The target is a polymerase nucleotidyl transferase domain-containing protein from Verrucomicrobiota.

Target sequence: MKARRLIREDTLRDPRYPAHKIADQLLPYLRVLVEQFQPHRVILFGSYAYGQPNRDSDVDLLIIKELRQSPLKEAIAIRQAWWPVRKVSASLPFDLLVIDEAGHRERLEHAAGFYDRAVSEGLTLA

Starting minibinder: MKFLEKEIQNLLDYVENGNTEISYTKEEVETLIEIFSAEAKSSSNYEKLMELIDKVKEALKKQ

Modelled complex:
């Protein structure tokens, strides 16, 4: 399938998941992310996926994509691309973890706790 | 884990020391101050994040 991968809007809007409460605010950010960065997978994890978010809760995204620069620089590039969205839409507090497929595999082999849960219980949104 | 704080700390390290694994252009630093400030205002960790951002601003003045 071409890089215009569909955002899994039905998953995002499913009232079983806390994320449905911010679906309209989150979609514009996801569209930019998918269109400009062509990620292999975007997973929402943390309180909006399987917890009890409050008004101060972060939107936690795991973004698996080909890295063209360090993971930290990739996260910054995504925030830069989102800047126009923040000016015309709701402001959301994102926390971003960007890795490639090799890093994903390594974390599954060696990590426990938050990462394993993010992958197994998180919402795949793209 | 609070990944945003790590991003801001990396920017601070670069502006203060110059020799980090990650480098930034002057335009990126200026834009990131605005972006991080907006992100921090939405965060429960606002005070800590703004403290770091203020340090970036102060370090930039010394250049």

All structures and binding outcomes here were computed, not measured.

## Trial 1: I35→V

The binder's I35, in helix 2, rested against the target's R79, Q80 and W83. I35→V was expected to lower affinity sharply, so the starting sequence remained the working design. No reliable complex emerged. Valine is just one carbon smaller, which suggests that this site demands a close fit.

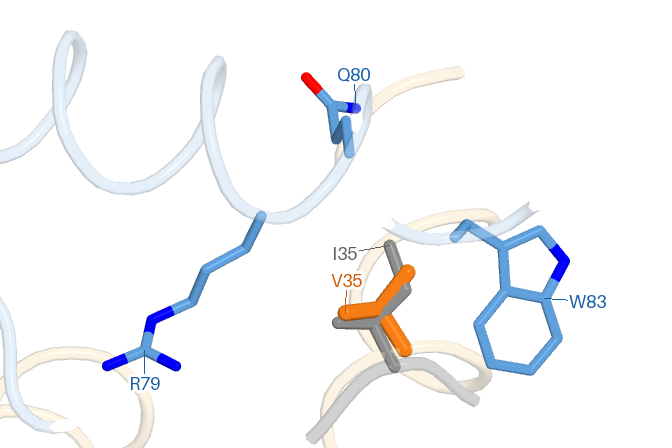
I35→V beside target R79, Q80 and W83, with the old side chain gray, the new one orange and the target's residues blue. Dashes in these pictures mark polar contacts in a single prediction; the discussion ignores those that don't recur across predictions.

## Trial 2: E7→A

In binder helix 1, E7 lay against the target's L72 and R79 and formed a salt bridge with the arginine. If tested, E7→A should come out far behind the working design. The variant could not be placed with confidence, plausibly because alanine has neither the charge nor the reach of glutamate.

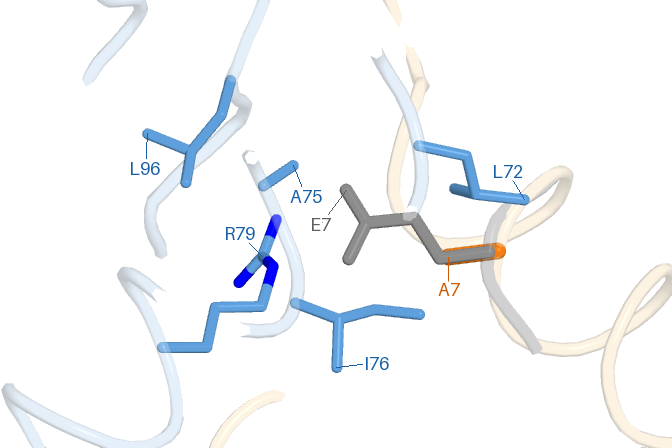
E7→A near target L72, I76 and R79.

## Trial 3: A38→F

The binder's A38, in helix 2, touched target W83 and hydrogen-bonded through its backbone to target R86. A38→F was a large predicted loss for binding and was dropped. Its binding mode was uncertain, but a phenyl ring may be too bulky where the helix approaches the target so closely.

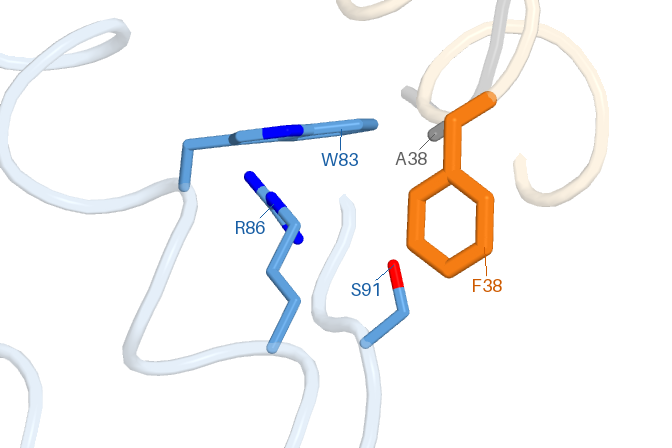
A38→F near target W83, R86 and S91.

## Trial 4: E7→L

This mutation replaced the binder glutamate that touched target L72 and paired with R79. Introduced into the working design, E7→L produced a large loss in modelled binding. Leucine contacted the target's L72 and I76, but the salt bridge vanished and binder L4 lost touch with R79. Hydrophobic contact apparently could not replace the charge pair.

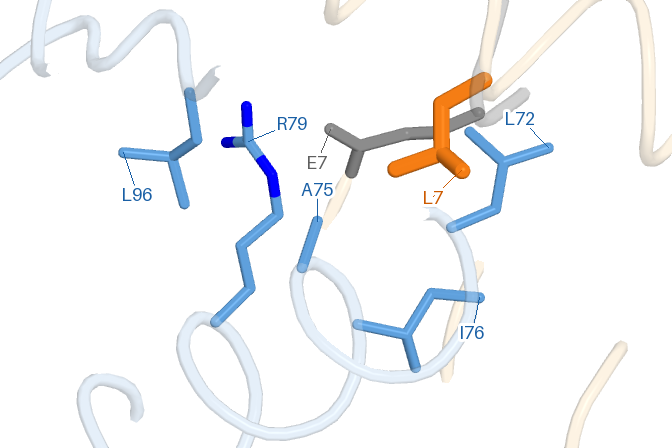
E7→L near target L72, I76 and R79.

## Trial 5: E7→D

Binder E7, the partner of target L72 and R79, was next shortened with its charge kept. If E7→D were made, binding would probably be severely compromised. The prediction settled on no dependable arrangement. Charge alone seemed insufficient: the carboxylate may need glutamate's extra methylene to reach the arginine.

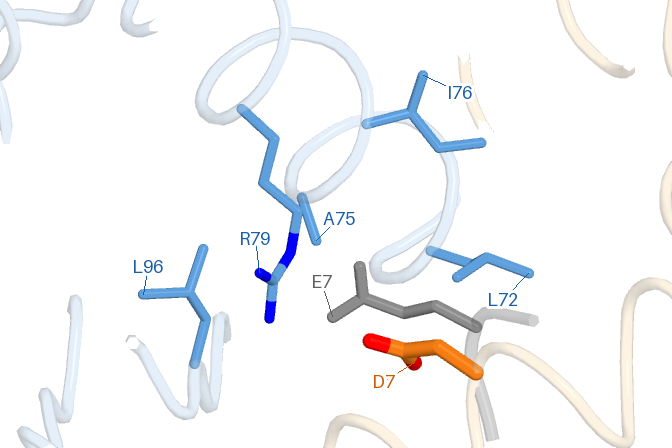
E7→D near target L72, I76 and R79.

## Trial 6: E28→W

In binder helix 2, E28 formed a salt bridge with the target's K73. E28→W was expected to reduce affinity greatly and was not kept. With no trustworthy complex, the cause was unclear, though tryptophan both removes the charge and adds considerable bulk.

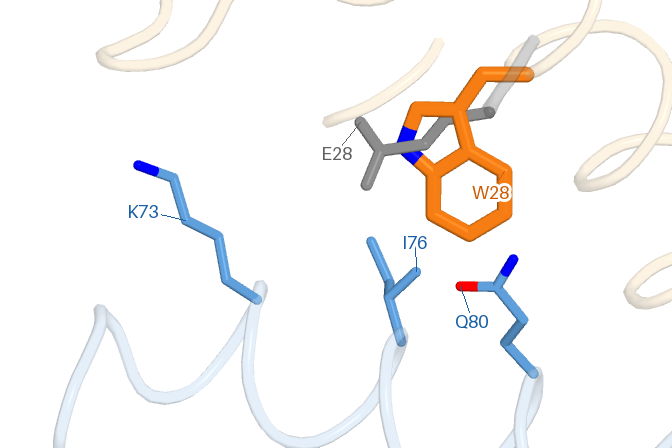
E28→W near target K73, I76 and Q80.

## Trial 7: N10→P

The binder's N10 touched target L72 from helix 1. In a test, N10→P should fall behind the working design. Proline still met L72, but binder Y24 lost contact with target I76. Lacking a backbone NH, proline may have distorted the helix and shifted nearby parts of the binder.

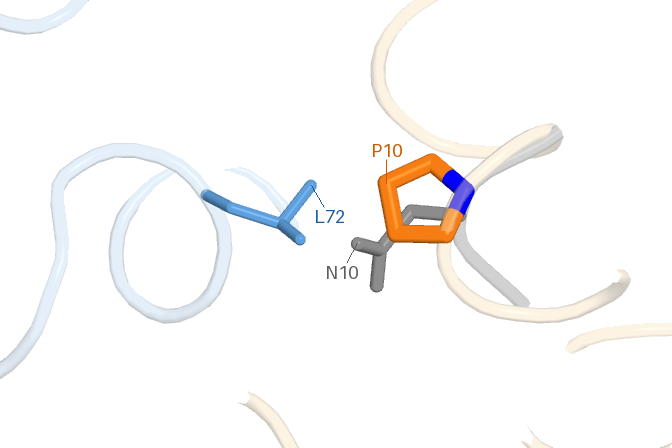
N10→P beside target L72.

## Trial 8: S42→I

In binder helix 2, S42 rested against the target's loop residue P93. S42→I was a predicted gain for binding and entered the working design. Isoleucine contacted the target's S91, L92 and P93, although binder E34 drew away from target W83. The larger, nonpolar side chain probably covered this partly hydrophobic loop better.

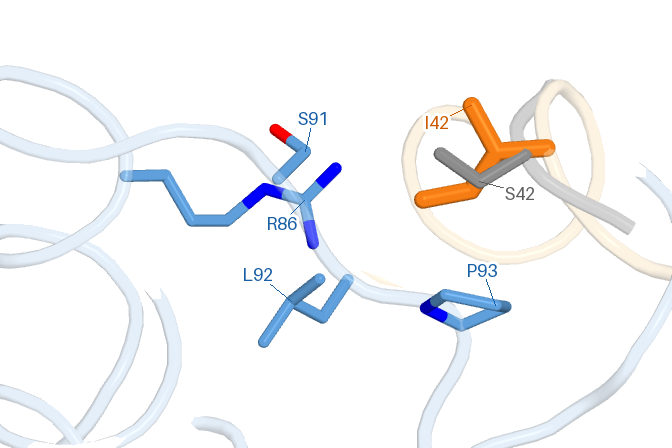
S42→I near target S91, L92 and P93.

## Trial 9: E7→Q

In the new working design, binder E7 touched target L72, I76 and R79 and retained its salt bridge. Introducing E7→Q produced a large drop in computed binding, and no credible complex. Glutamine has nearly the same shape but no charge. With alanine, leucine and aspartate, it suggested that this position needs both length and a negative charge.

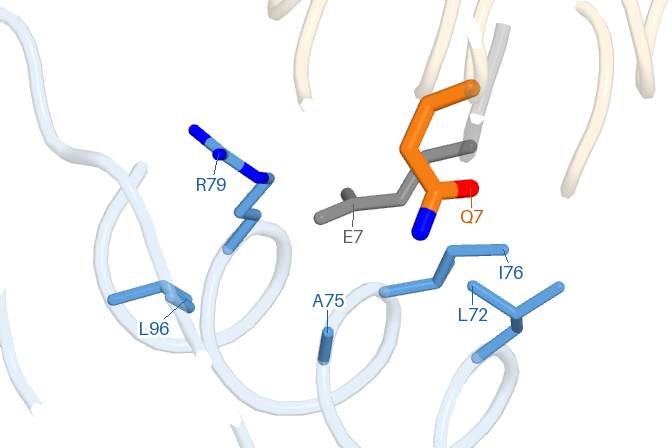
E7→Q near target L72, I76 and R79.

## Trial 10: Y24→E

Y24, in the loop between the binder's helices, lay against target K73 and I76. If Y24→E were made, binding would probably be weakened. Glutamate held no lasting contact, and the binder's I22–K73, E7–L72 and K2–D58 interactions with the target disappeared, while its M1 gained contacts with target D58 and P93. The ring probably helped seat the binder, a job that an acid near lysine could not do.

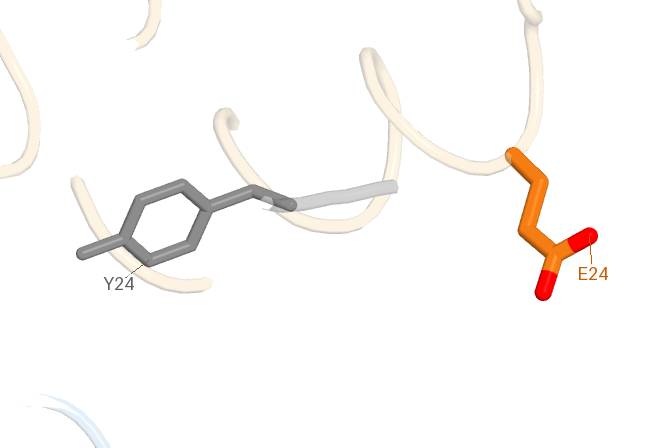
Y24→E, with the old binder laid onto the new pose and no target residue close enough to be drawn.

## Trial 11: E28→Q

Here the binder's salt-bridge partner for target K73 became an amide. E28→Q was expected to lower affinity and was set aside. Glutamine made no stable contact, and binder S23 lost its backbone hydrogen bond to K73. The binder's E7 and N10 left target L72, although E7 gained target A75 and binder E34 regained W83. As with tryptophan, the missing charge was a likely cause.

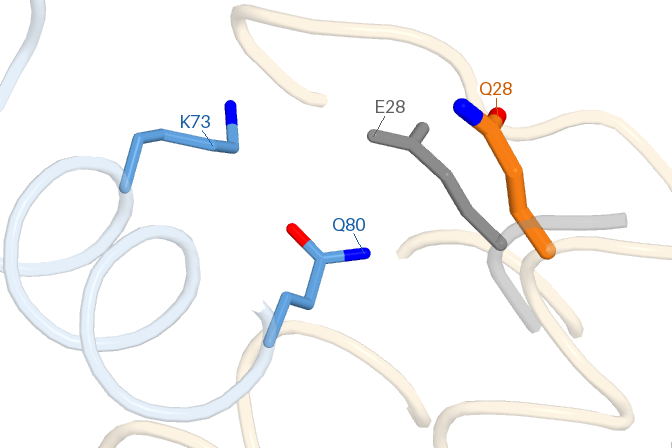
E28→Q near target K73 and Q80.

## Trial 12: E39→D

In binder helix 2, E39 formed salt bridges with the target's R79 and R86. If tested, E39→D should come out ahead of the working design, so it was carried forward alongside S42→I. Aspartate kept both bridges. Binder E34 and F36 regained contact with target W83 and R79 respectively, while binder S44 left target D56. The shorter acid may have let the helix settle more snugly.

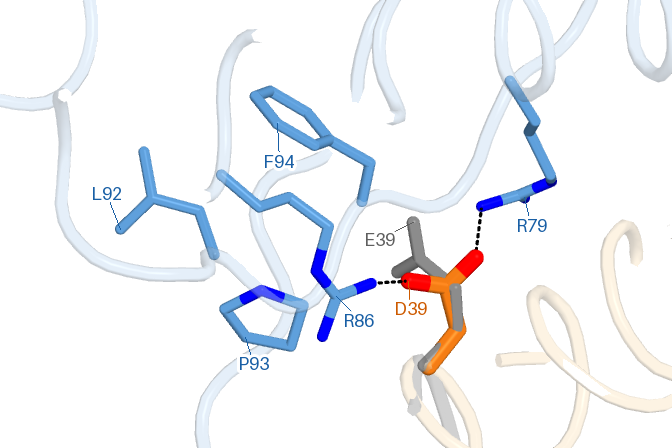
E39→D near target R79, R86 and F94.

## Trial 13: K2→F

Early in helix 1, the binder's K2 hydrogen-bonded through its backbone to target D95. K2→F was a predicted loss for binding and was discarded. The hydrogen bond survived, so the contacts did not explain the result. A positive charge may simply suit the acidic surroundings better.

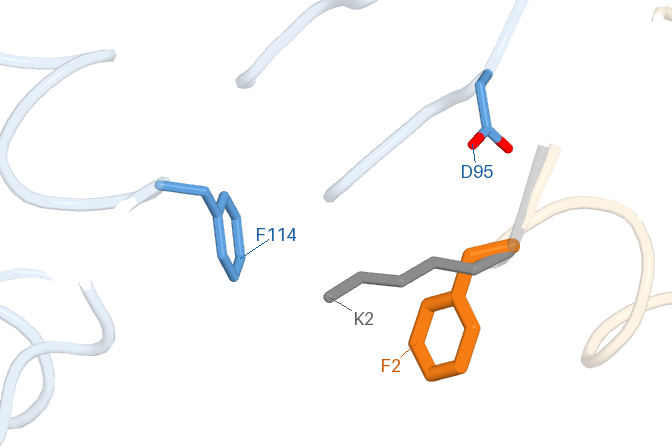
K2→F near target D95 and F114.

## Trial 14: F36→Q

In binder helix 2, F36 pressed against the target's I76 and R79. Placed in the working design, F36→Q produced a large loss in modelled binding. Glutamine found no steady partner, and binder E7 also lost target I76. The ring had probably buried nonpolar surface that a polar amide could not cover.

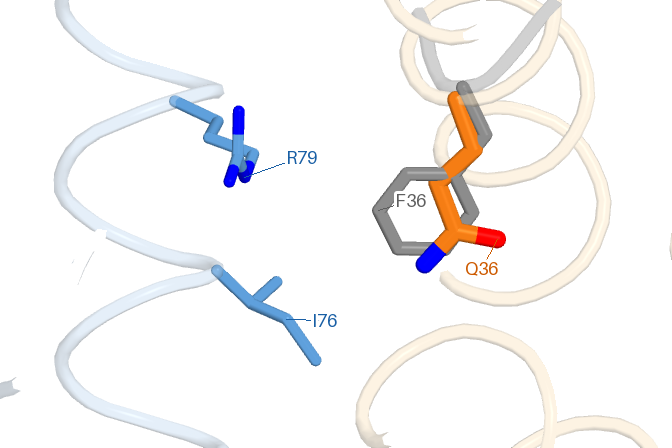
F36→Q near target I76 and R79.

## Trial 15: K6→D

The binder's K6, in helix 1, only grazed target L72. If K6→D were made, binding would probably suffer. Aspartate grazed L72 too, leaving no explanation in the contacts, though its weaker tendency to form helices might have mattered.

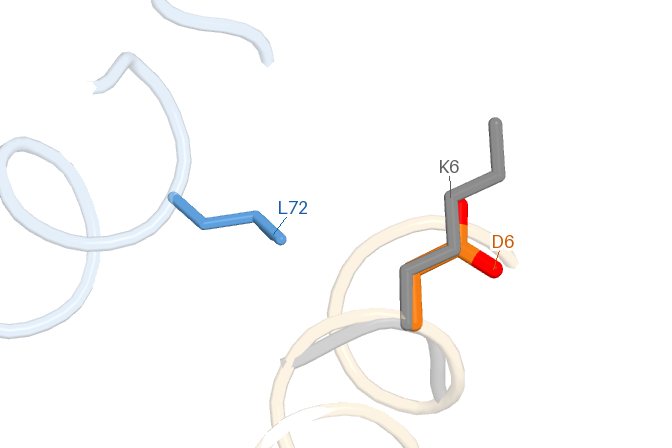
K6→D near target L72.

## Trial 16: L32→Q

In binder helix 2, L32 lay against target I76 and Q80. L32→Q was expected to cut affinity sharply and was not retained. Glutamine still touched I76 and hydrogen-bonded to Q80, while binder E7 lost target L72. The new hydrogen bond apparently could not repay the cost of putting a polar group on a hydrophobic patch.

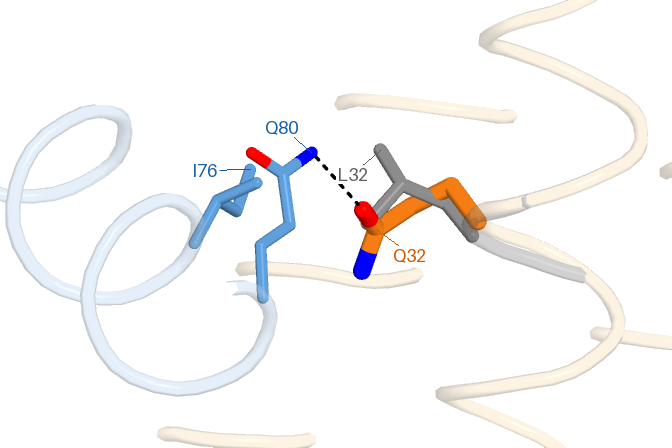
L32→Q near target I76 and Q80.

## Trial 17: D39→K

The binder's D39 bridged the target's R79 and R86. In a test, D39→K should land far behind the working design. No convincing complex was found. Both acids had paired with these arginines, whereas lysine would presumably repel them.

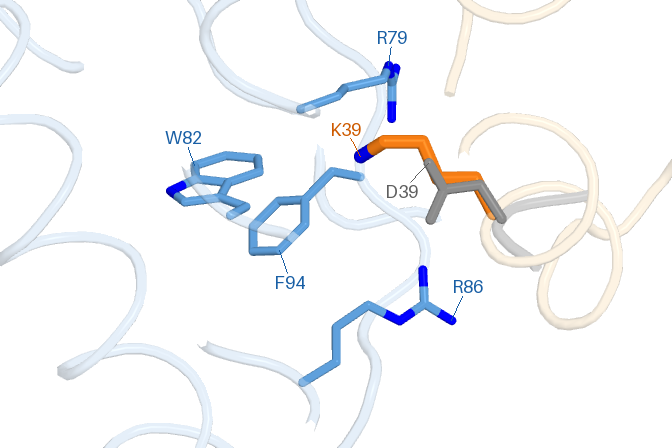
D39→K near target R79 and R86, with the variant laid onto the earlier design's pose.

## Trial 18: I35→M

By this stage, binder I35 contacted target Q80 and W83. I35→M was a predicted loss for binding, so isoleucine stayed. Methionine also reached target R79, but binder F36 lost that arginine and binder E7 lost target L72. Since smaller valine and longer methionine both fared worse, isoleucine's particular shape seemed to matter.

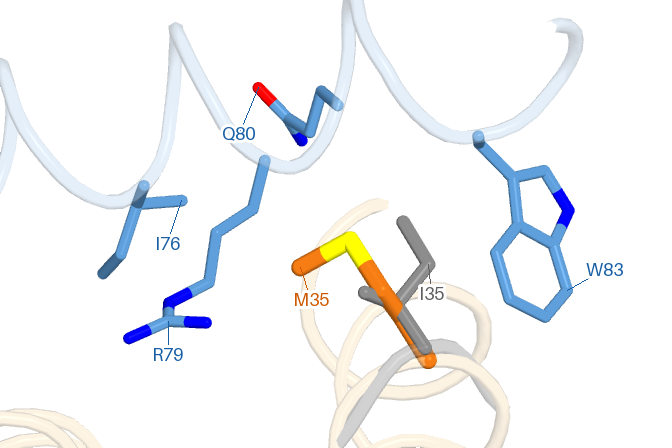
I35→M near target R79, Q80 and W83.

## The final design

The best design combined E39→D/S42→I. It was predicted to bind far better than the starting sequence, with a confidently modelled interface.

Final sequence: MKFLEKEIQNLLDYVENGNTEISYTKEEVETLIEIFSADAKISSNYEKLMELIDKVKEALKKQ

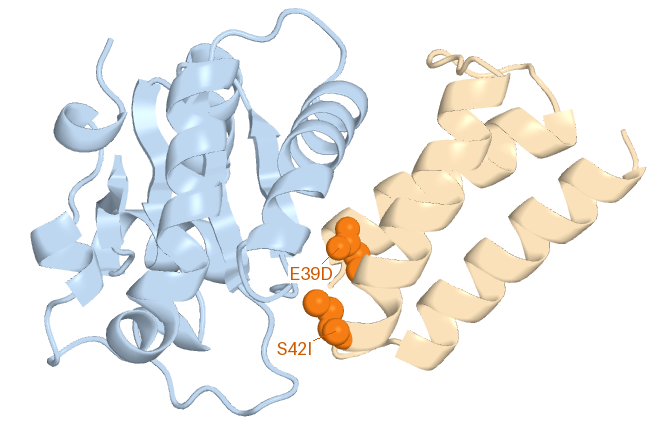
The final complex, with the target pale blue, the binder pale orange and the E39→D/S42→I side chains as orange spheres.

## What the target wants

The predictions favored acids facing the target's basic residues: glutamate at binder position 7 for R79, glutamate at 28 for K73, and aspartate at 39 for R79 and R86. Length mattered as well as charge, with the longer acid preferred at 7 and the shorter at 39.

They also favored well-fitted, largely nonpolar side chains. The binder's Y24, L32 and F36 surrounded target I76, its I35 met Q80 and W83, its small A38 lay against W83, and its I42 covered the target's S91–P93 loop. The binder's first residues added backbone hydrogen bonds to target D95, with F3 against L96, L97 and F114, though F3 was never varied.

The predictions argued against removing or reversing the key negative charges, putting glutamate or glutamine on the I76 patch, resizing binder I35, adding bulk at 38 or placing proline within helix 1. Even the binder's peripheral K2 and K6 were favored over the replacements tried.